The target is an IDEAL domain-containing protein from Bacillaceae, and the sequence shown may be only one domain of it. The binder is a minibinder of 94 residues. Both are numbered along the chains below.

Target sequence: MKDLWTFGKLSKNDLNDTPHGILKMQADFFEKRVGDTLFIKLNTKRLKNSDIEYGLATSFEIVAPMLDGYTYTLFTLYSQPEHDYPVAIDRNIKDDEEFEDLDPETFDFVAKSEEDFLKNLQEIFSSPSTNSVIRNLYSKSYVSEKY
Starting binder sequence: GLNSNGGIVTVKVPLMKENLEPSAKAFEEVLKGKVDYEVSVTKDGYLIVKIAKDKTEDEQREIIRLVNRKLLDDVNITTEELVAIYYQMRRLVQ

This is the structural model for those sequences.
Amino acid sequence: MKDLWTFGKLSKNDLNDTPHGILKMQADFFEKRVGDTLFIKLNTKRLKNSDIEYGLATSFEIVAPMLDGYTYTLFTLYSQPEHDYPVAIDRNIKDDEEFEDLDPETFDFVAKSEEDFLKNLQEIFSSPSTNSVIRNLYSKSYVSEKY
Amino acid sequence: GLNSNGGIVTVKVPLMKENLEPSAKAFEEVLKGKVDYEVSVTKDGYLIVKIAKDKTEDEQREIIRLVNRKLLDDVNITTEELVAIYYQMRRLVQ
Repeated sequence: MKDLWTFGKLSKNDLNDTPHGILKMQADFFEKRVGDTLFIKLNTKRLKNSDIEYGLATSFEIVAPMLDGYTYTLFTLYSQPEHDYPVAIDRNIKDDEEFEDLDPETFDFVAKSEEDFLKNLQEIFSSPSTNSVIRNLYSKSYVSEKY
Repeated sequence: GLNSNGGIVTVKVPLMKENLEPSAKAFEEVLKGKVDYEVSVTKDGYLIVKIAKDKTEDEQREIIRLVNRKLLDDVNITTEELVAIYYQMRRLVQ
């Protein structure tokens, strides 16, 4: 019987240029900067009923364990299971009910390439609102250690 | 048994059944070669990790960070489980 599979070796290092691989690397960089005070959690879920071209949603969440696990969603990445790109980014936080009725026209960014994606992430990560959230969660976590 | 002049931090937390073995493995992979430790899983659903408290405060903070990152990467851990582990791990730096 002939082996009919043609995909090659798969390793974590070979996937570093994918959107999800890039997000995992950014999570590690973030945690090296803040130590054990804050963490990044990636949660991927399948979009069940969508007329849009994206089948997966991955939330990029900042977790503050000293604040009883308070979780702040910085953005949600929308992707297709069968392609690395395009991907969409939306900073408007949606509850579970809203995930079943997405409007792609409200997404903040659409990235058709790694270059576009990195540019979009740089805008989000360097924004004053992002920096303010991180600083406030960090300082509140520090105060909570005392009590 | 595990011995340390700086004391021993014990993490004992109930986890979902499917998270017990992966979490034990995550602790083993982070702690091996960095600090003296013991890891076990009980029949009634507890993860037990004992960690020698004999490194610098900076090294012990790094251990906490690496454990949490490994759990988030390799275990489908709930936020409640992560927080429970984290609170007990914090004794390394208290």

How does the starting design sit on the target? It uses two helices. On helix 2, Arg61 forms a salt bridge with the target's Asp36, and Ile64 packs against that same residue. Arg65 pairs with Asp28, and Arg69 pairs with Glu31 while also hydrogen-bonding to the backbone of Ile40. Asn68 rests on Phe39, and Leu72 on Lys41. On helix 3, Thr79 meets Lys41 and Gly69, Tyr86 and Tyr87 cover the loop around Pro65 and Met66, and Arg90 pairs with Asp36 and Glu145. The structures and binding effects described here are all computed estimates, and only experiments could confirm them.

What happens if the first design combines p.Ile64Lys and p.Tyr87Val? Ile64 packs on the target's Asp36. Tyr87 hydrogen-bonds to the backbone of Pro65 and packs on Met66.

Result: The pair is predicted to be harmful, and the running best stays as it was. Lys64 gains a salt bridge with Asp36, but Val87 has no steady contact with the target. A likely reason is that valine, smaller and without a hydroxyl, cannot replace what tyrosine does at the loop, though the two edits are not separated.

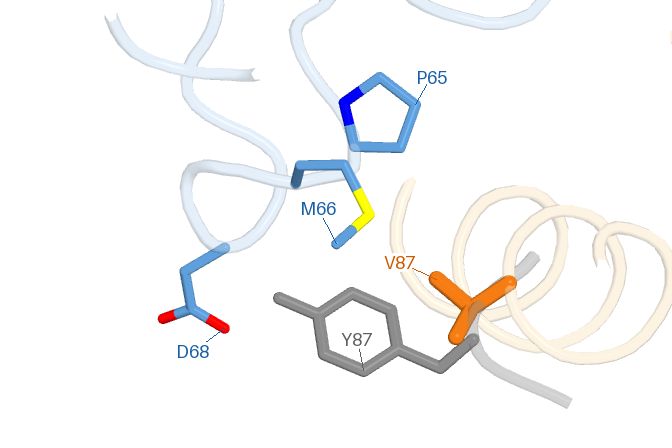
Close-up of p.Tyr87Val, with the target's Pro65, Met66 and Asp68; the old side chain is gray, the new one orange and the target's residues blue. Each close-up shows one of several predicted models, with close polar atoms joined by dashes; only those that persist from model to model count as bonds in the text.

Can a greasy side chain replace a charged one in helix 2? The next design carries p.Arg61Leu, at the position that forms a salt bridge with the target's Asp36.

Result: The predicted effect is strongly negative, and the edit is not kept. The model does not place Leu61 reliably, so its contacts cannot be read. Leucine has no charge to offer Asp36, which probably accounts for much of the loss.

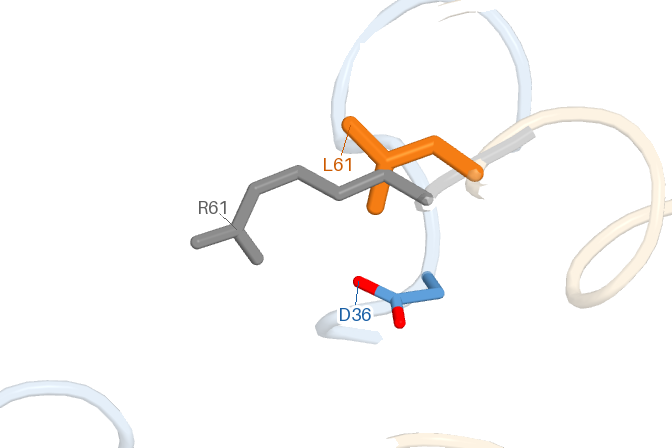
Close-up of p.Arg61Leu, with the target's Asp36.

What if the charge at position 69 is reversed? Arg69, also on helix 2, forms a salt bridge with the target's Glu31 and a hydrogen bond to the backbone of Ile40. This design has p.Arg69Asp.

Result: The modelled interface deteriorates badly, and the running best is unchanged. Asp69 has no dependable position in the model. A negative side chain facing the acidic Asp28 and Glu31 would be expected to repel them.

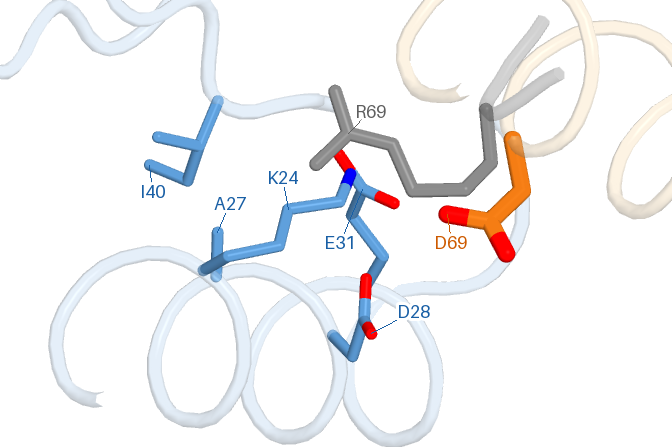
Close-up of p.Arg69Asp, with the target's Lys24, Ala27, Asp28, Glu31 and Ile40.

Would a neutral, polar residue do at the same place? Here the edit is p.Arg69Asn, replacing the same salt bridge to Glu31 and hydrogen bond to the Ile40 backbone.

Result: This design scores below the running best in the prediction, so Arg69 stays. Asn69 hydrogen-bonds to Asp28 and Glu31, but the link to Ile40 is gone, and Arg65 loses its salt bridge with Asp28. The shorter, uncharged side chain seems to give too little in return.

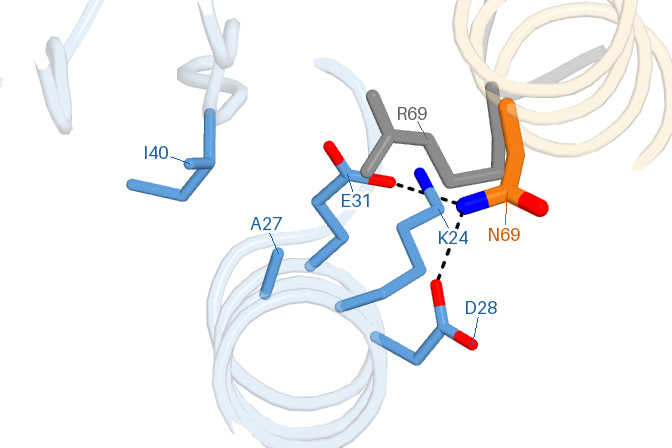
Close-up of p.Arg69Asn, with the target's Lys24, Ala27, Asp28, Glu31 and Ile40.

And a large aromatic one? p.Arg69Tyr is tried against the same two contacts, with Glu31 and with the backbone of Ile40.

Result: The edit is predicted to be very harmful and is dropped. No trustworthy placement of Tyr69 emerges. Tyrosine can hydrogen-bond but has no positive charge for the acidic patch, a plausible cause of the loss.

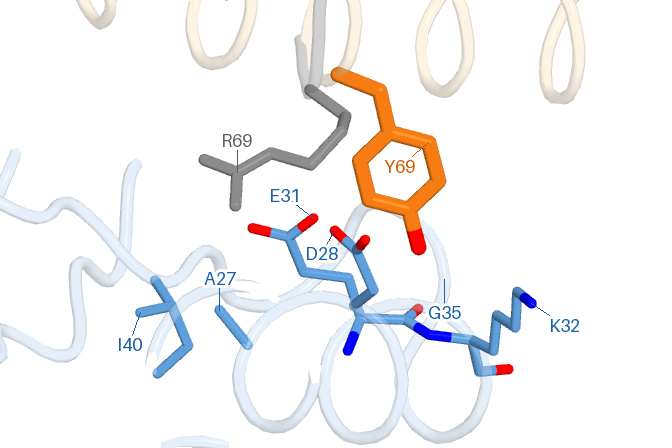
Close-up of p.Arg69Tyr, with the target's Ala27, Asp28, Glu31, Lys32, Gly35 and Ile40.

What do four contact positions do when changed together? This design has p.Arg61Gly, p.Ile64Met, p.Leu72Phe and p.Tyr87Arg. Arg61 pairs with the target's Asp36, Ile64 packs on Asp36, Leu72 packs on Lys41, and Tyr87 holds the Pro65 backbone and Met66.

Result: The predicted effect is strongly negative, and none of the four is carried forward. All four new residues are poorly defined in the model. Glycine removes the charge that faces Asp36, which may contribute, but the blame cannot be divided among the edits.

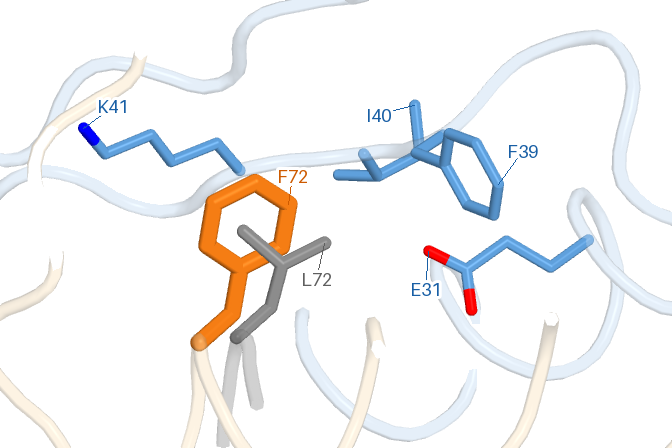
Close-up of p.Leu72Phe, with the target's Glu31, Phe39, Ile40 and Lys41.

Can helix 3 take a positive charge near its start? Thr79 hydrogen-bonds to the target's Lys41 and packs on Gly69. The edit is p.Thr79Lys.

Result: The modelled interface deteriorates sharply, and threonine remains. Lys79 cannot be placed with confidence. Its charge would probably be unwelcome beside Lys41, and it is also much bulkier than threonine.

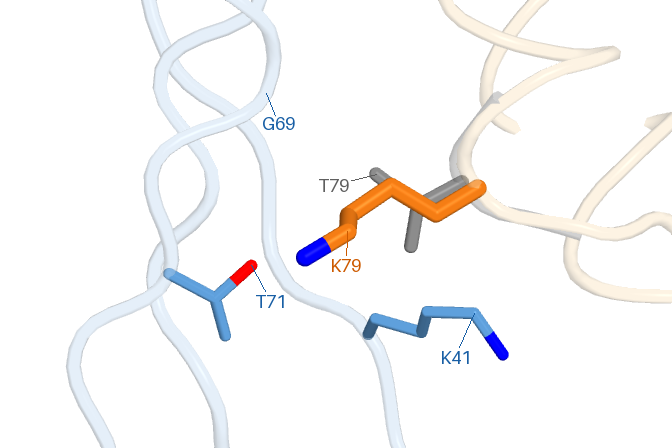
Close-up of p.Thr79Lys, with the target's Lys41, Gly69 and Thr71.

What if the polar residue lying on the target's Phe39 becomes greasy? Asn68, in the middle of helix 2, packs on that ring, and this design has p.Asn68Met.

Result: The edit is predicted to be helpful, and this design becomes the running best. Met68 still packs on Phe39, while Arg61 now also packs on Asp36 and Tyr86 no longer does. Methionine is more hydrophobic than asparagine, so it is likely the better partner for an aromatic ring.

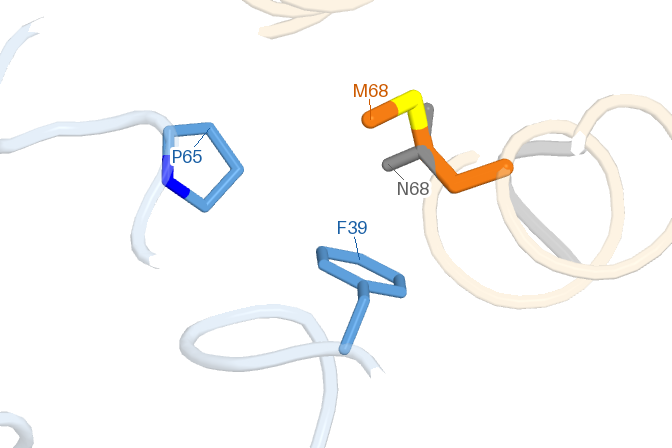
Close-up of p.Asn68Met, with the target's Phe39 and Pro65.

Does a position away from the interface matter? Val11, on strand 1, has no steady contact with the target. The edit is p.Val11Leu.

Result: It is predicted to be harmless, scoring level with the running best, which does not change. Leu11 has no steady target contact either, in keeping with the neutral outcome.

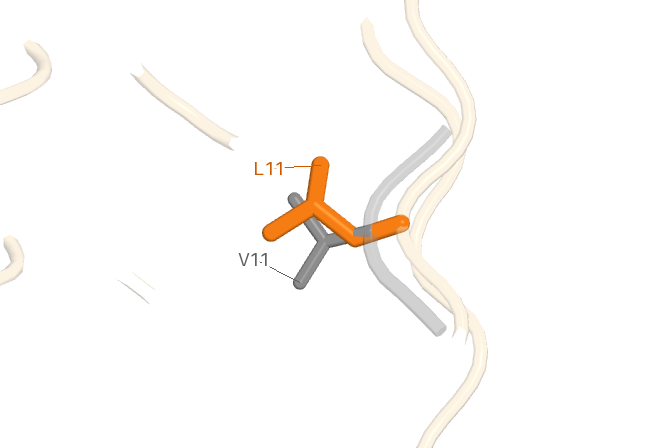
Close-up of p.Val11Leu; no target residue is close enough to be drawn.

How much do a hydroxyl and a little bulk count for? This design joins p.Ile64Val and p.Tyr86Phe. Ile64 packs on the target's Asp36. Tyr86 hydrogen-bonds to the backbone of Asp36 and packs on Phe39, Pro65 and Met66.

Result: The pair scores below the running best in the prediction and is set aside. Val64 and Phe86 both still pack on the target, but the hydrogen bond from position 86 is lost, as is the salt bridge between Arg61 and Glu145. The missing hydroxyl is a likely factor, though the smaller side chain at 64 may share in it.

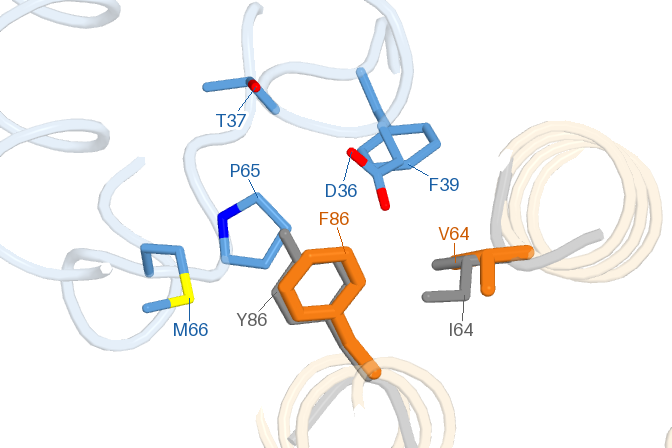
Close-up of p.Tyr86Phe and p.Ile64Val, with the target's Asp36, Thr37, Phe39, Pro65 and Met66.

Can helix 1 swap a proline for a lysine? Pro22 has no steady contact with the target, and the edit is p.Pro22Lys.

Result: The predicted effect is neutral, so the running best stands. Lys22 does not reach the target. A few contacts of Arg61, Arg65 and Arg90 drop out of the model, with no visible cost in the prediction.

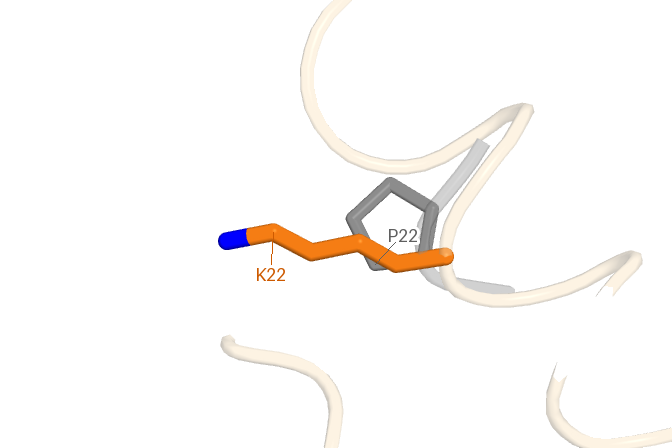
Close-up of p.Pro22Lys; no target residue is close enough to be drawn.

Is histidine a workable stand-in for arginine at 69? In the running best, Arg69 packs on and pairs with the target's Glu31, and hydrogen-bonds to the backbone of Ile40. This design has p.Arg69His.

Result: The edit is predicted to be harmful, and Arg69 is retained. His69 hydrogen-bonds to Lys24 and Glu31 but makes no contact with Ile40. As with asparagine, the shorter side chain appears to cover only part of arginine's role.

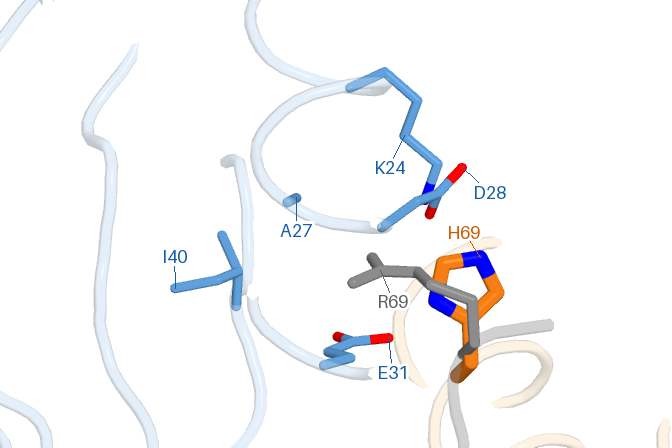
Close-up of p.Arg69His, with the target's Lys24, Ala27, Asp28, Glu31 and Ile40.

What follows from p.Arg65Tyr, p.Met68Ala, p.Asp73Gln and p.Leu82Ile together? Arg65 forms a salt bridge with the target's Asp28 and packs on Glu31, Gly35 and Asp36. Met68 packs on Phe39, Asp73 only grazes Lys24, and Leu82 has no steady contact.

Result: The modelled interface is far worse, and none of these edits is kept. The new side chains have no reliable positions. Losing a positive charge at 65 and hydrophobic bulk at 68 could both hurt, but this design cannot tell them apart.

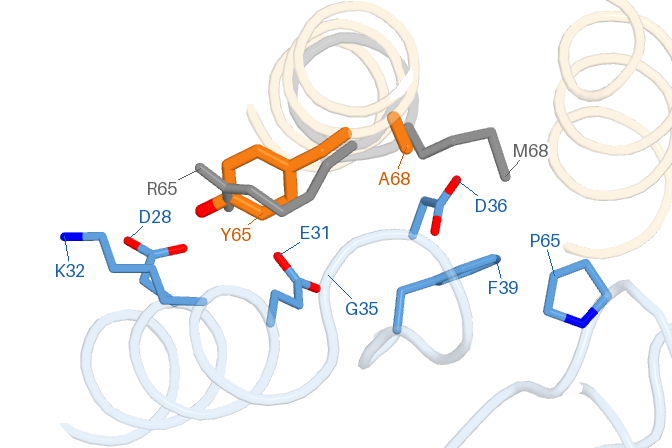
Close-up of p.Arg65Tyr and p.Met68Ala, with the target's Asp28, Glu31, Lys32, Gly35, Asp36, Phe39 and Pro65.

What if position 65 turns acidic while 72 turns aromatic? The edits are p.Arg65Glu and p.Leu72Tyr. Arg65 pairs with the target's Asp28 and packs on Glu31, Gly35 and Asp36, and Leu72 packs on Phe39 and Lys41.

Result: The predicted effect is strongly negative, and the running best is untouched. Neither new residue is placed with confidence. Glutamate would be expected to repel the acidic residues around it, while the share due to Tyr72 is unknown.

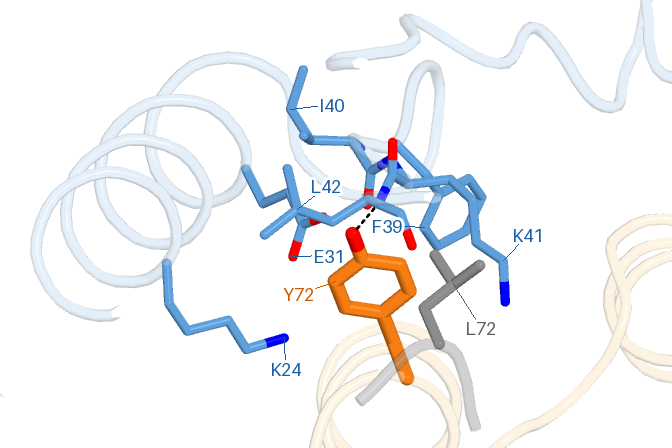
Close-up of p.Leu72Tyr, with the target's Lys24, Glu31, Phe39, Ile40, Lys41 and Leu42.

Is a positive charge enough, or does it have to be arginine? This design has p.Arg61Lys, p.Arg69Lys, p.Ile77Leu and p.Thr79Glu. Arg61 pairs with the target's Asp36 and Glu145, and Arg69 with Glu31 and the Ile40 backbone. Ile77 hydrogen-bonds to Lys41 through its own backbone, and Thr79 packs on Gly69.

Result: The combination is predicted to be very harmful and goes no further. Lys61 makes only slight contact with Asp36. Lys69 pairs with Asp28 and Glu31 but sits near the like-charged Lys24 and loses Ile40. Leu77 has no steady contact, and Glu79 just reaches Asp68 and Gly69. Lysine keeps the charge but not arginine's broader hydrogen-bonding group, which may matter, though four edits are mixed here.

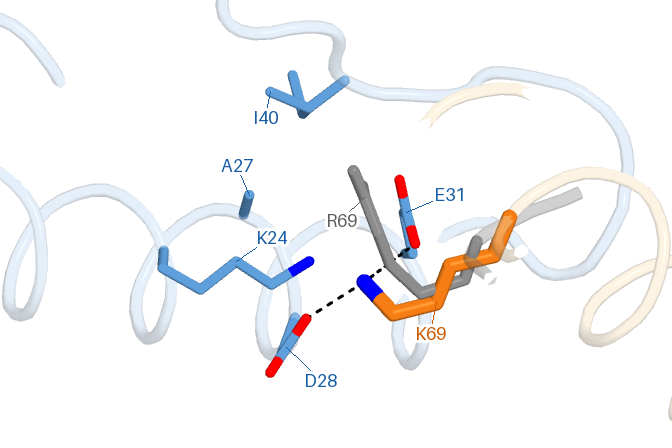
Close-up of p.Arg69Lys, with the target's Lys24, Ala27, Asp28, Glu31 and Ile40.

How does the interface take p.Arg65Asn, p.Leu72Ile, p.Leu82Phe and p.Arg90Leu? Arg65 pairs with the target's Asp28, Leu72 packs on Phe39 and Lys41, Leu82 has no steady contact, and Arg90 pairs with Asp36 and Glu145.

Result: This design scores far below the running best in the prediction, and all four edits are discarded. None of the new residues has a dependable pose. Two positive charges facing acidic residues disappear at once, a probable but unseparated cause.

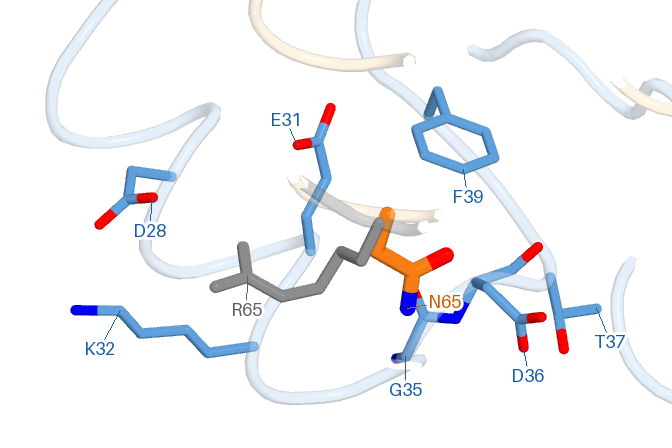
Close-up of p.Arg65Asn laid onto the earlier design's pose, with the target's Asp28, Glu31, Lys32, Gly35, Asp36, Thr37 and Phe39.

Can helix 3 change where it does not touch the target? The edits are p.Ile85Val and p.Gln88Glu, and neither old residue has a steady target contact.

Result: The pair is predicted to be helpful, and this design becomes the running best. Val85 and Glu88 make no steady contact either, so the contacts do not explain the gain.

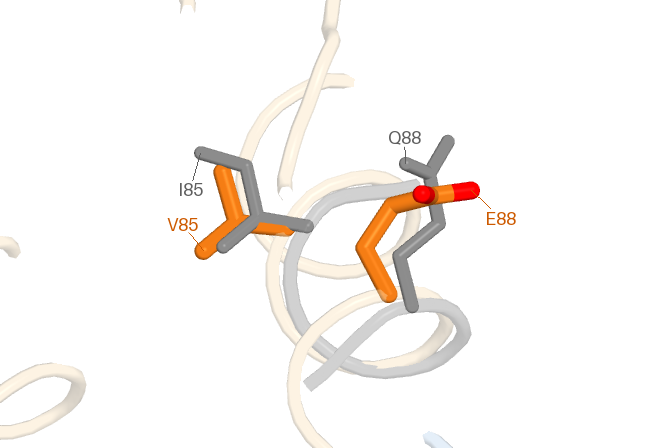
Close-up of p.Ile85Val and p.Gln88Glu; no target residue is close enough to be drawn.

And a wider set of such positions? This design has p.Lys17Glu on helix 1, with p.Ala84Lys, p.Arg91Lys and p.Val93Leu on helix 3. None of the four old residues steadily touches the target.

Result: The modelled interface improves, and all four edits join the running best. Only Leu93 comes near the target, lightly meeting Asp36. That is too little to account for the gain, and no single edit can be credited.

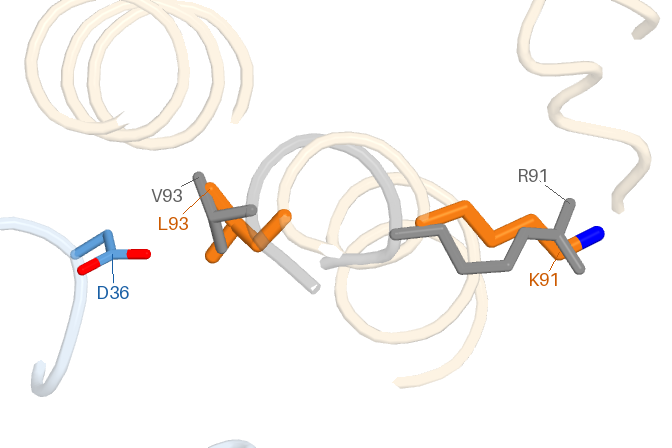
Close-up of p.Val93Leu and p.Arg91Lys, with the target's Asp36.

Which design finishes as the overall best? It is this last one, which carries p.Asn68Met, p.Ile85Val, p.Gln88Glu, p.Lys17Glu, p.Ala84Lys, p.Arg91Lys and p.Val93Leu. It is predicted to be far better than the start.

Final binder sequence: GLNSNGGIVTVKVPLMEENLEPSAKAFEEVLKGKVDYEVSVTKDGYLIVKIAKDKTEDEQREIIRLVMRKLLDDVNITTEELVKVYYEMRKLLQ

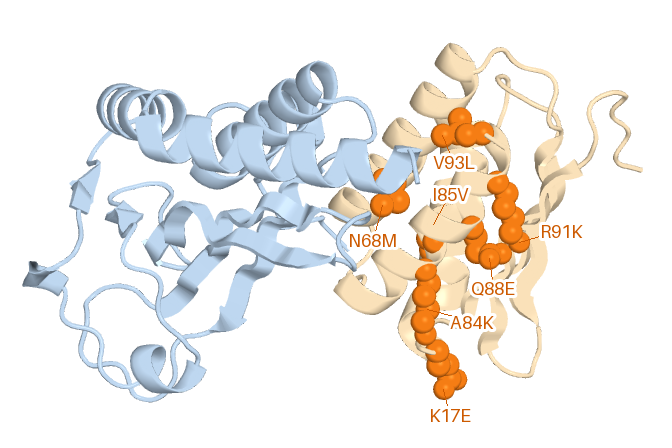
The whole final complex, with the target in pale blue, the binder in pale orange and the side chains that differ from the start as orange spheres.

What does this target want from a binder? The predictions favor arginines on helix 2 facing its acidic residues. Arg69 is the best tested: aspartate, asparagine, tyrosine and histidine each score lower alone, and lysine does so in a mixed design. Only arginine keeps the hydrogen bond to the Ile40 backbone. Arg61, facing Asp36 and Glu145, does not tolerate leucine. Arg65 and Arg90 look similar in role, but were changed only alongside other residues.

Phe39 favors a hydrophobic partner, and methionine at 68 is predicted to beat asparagine. Leu72 is best left alone for now, since phenylalanine, tyrosine and isoleucine all appear only in failing combinations. The loop at Pro65 and Met66 seems to suit Tyr86 and Tyr87, whose hydroxyls and rings both make contacts, though again no edit there was tested alone. Near Lys41 and Gly69, a small, neutral Thr79 is favored: lysine is predicted to be very harmful, and glutamate appears in a poor mixed design.

What should be avoided? Chiefly, acidic or greasy replacements for the arginines that face acidic residues, and a lysine at 79. Positions off the interface are freer: some edits there are neutral and some combinations help, for reasons the contacts do not show.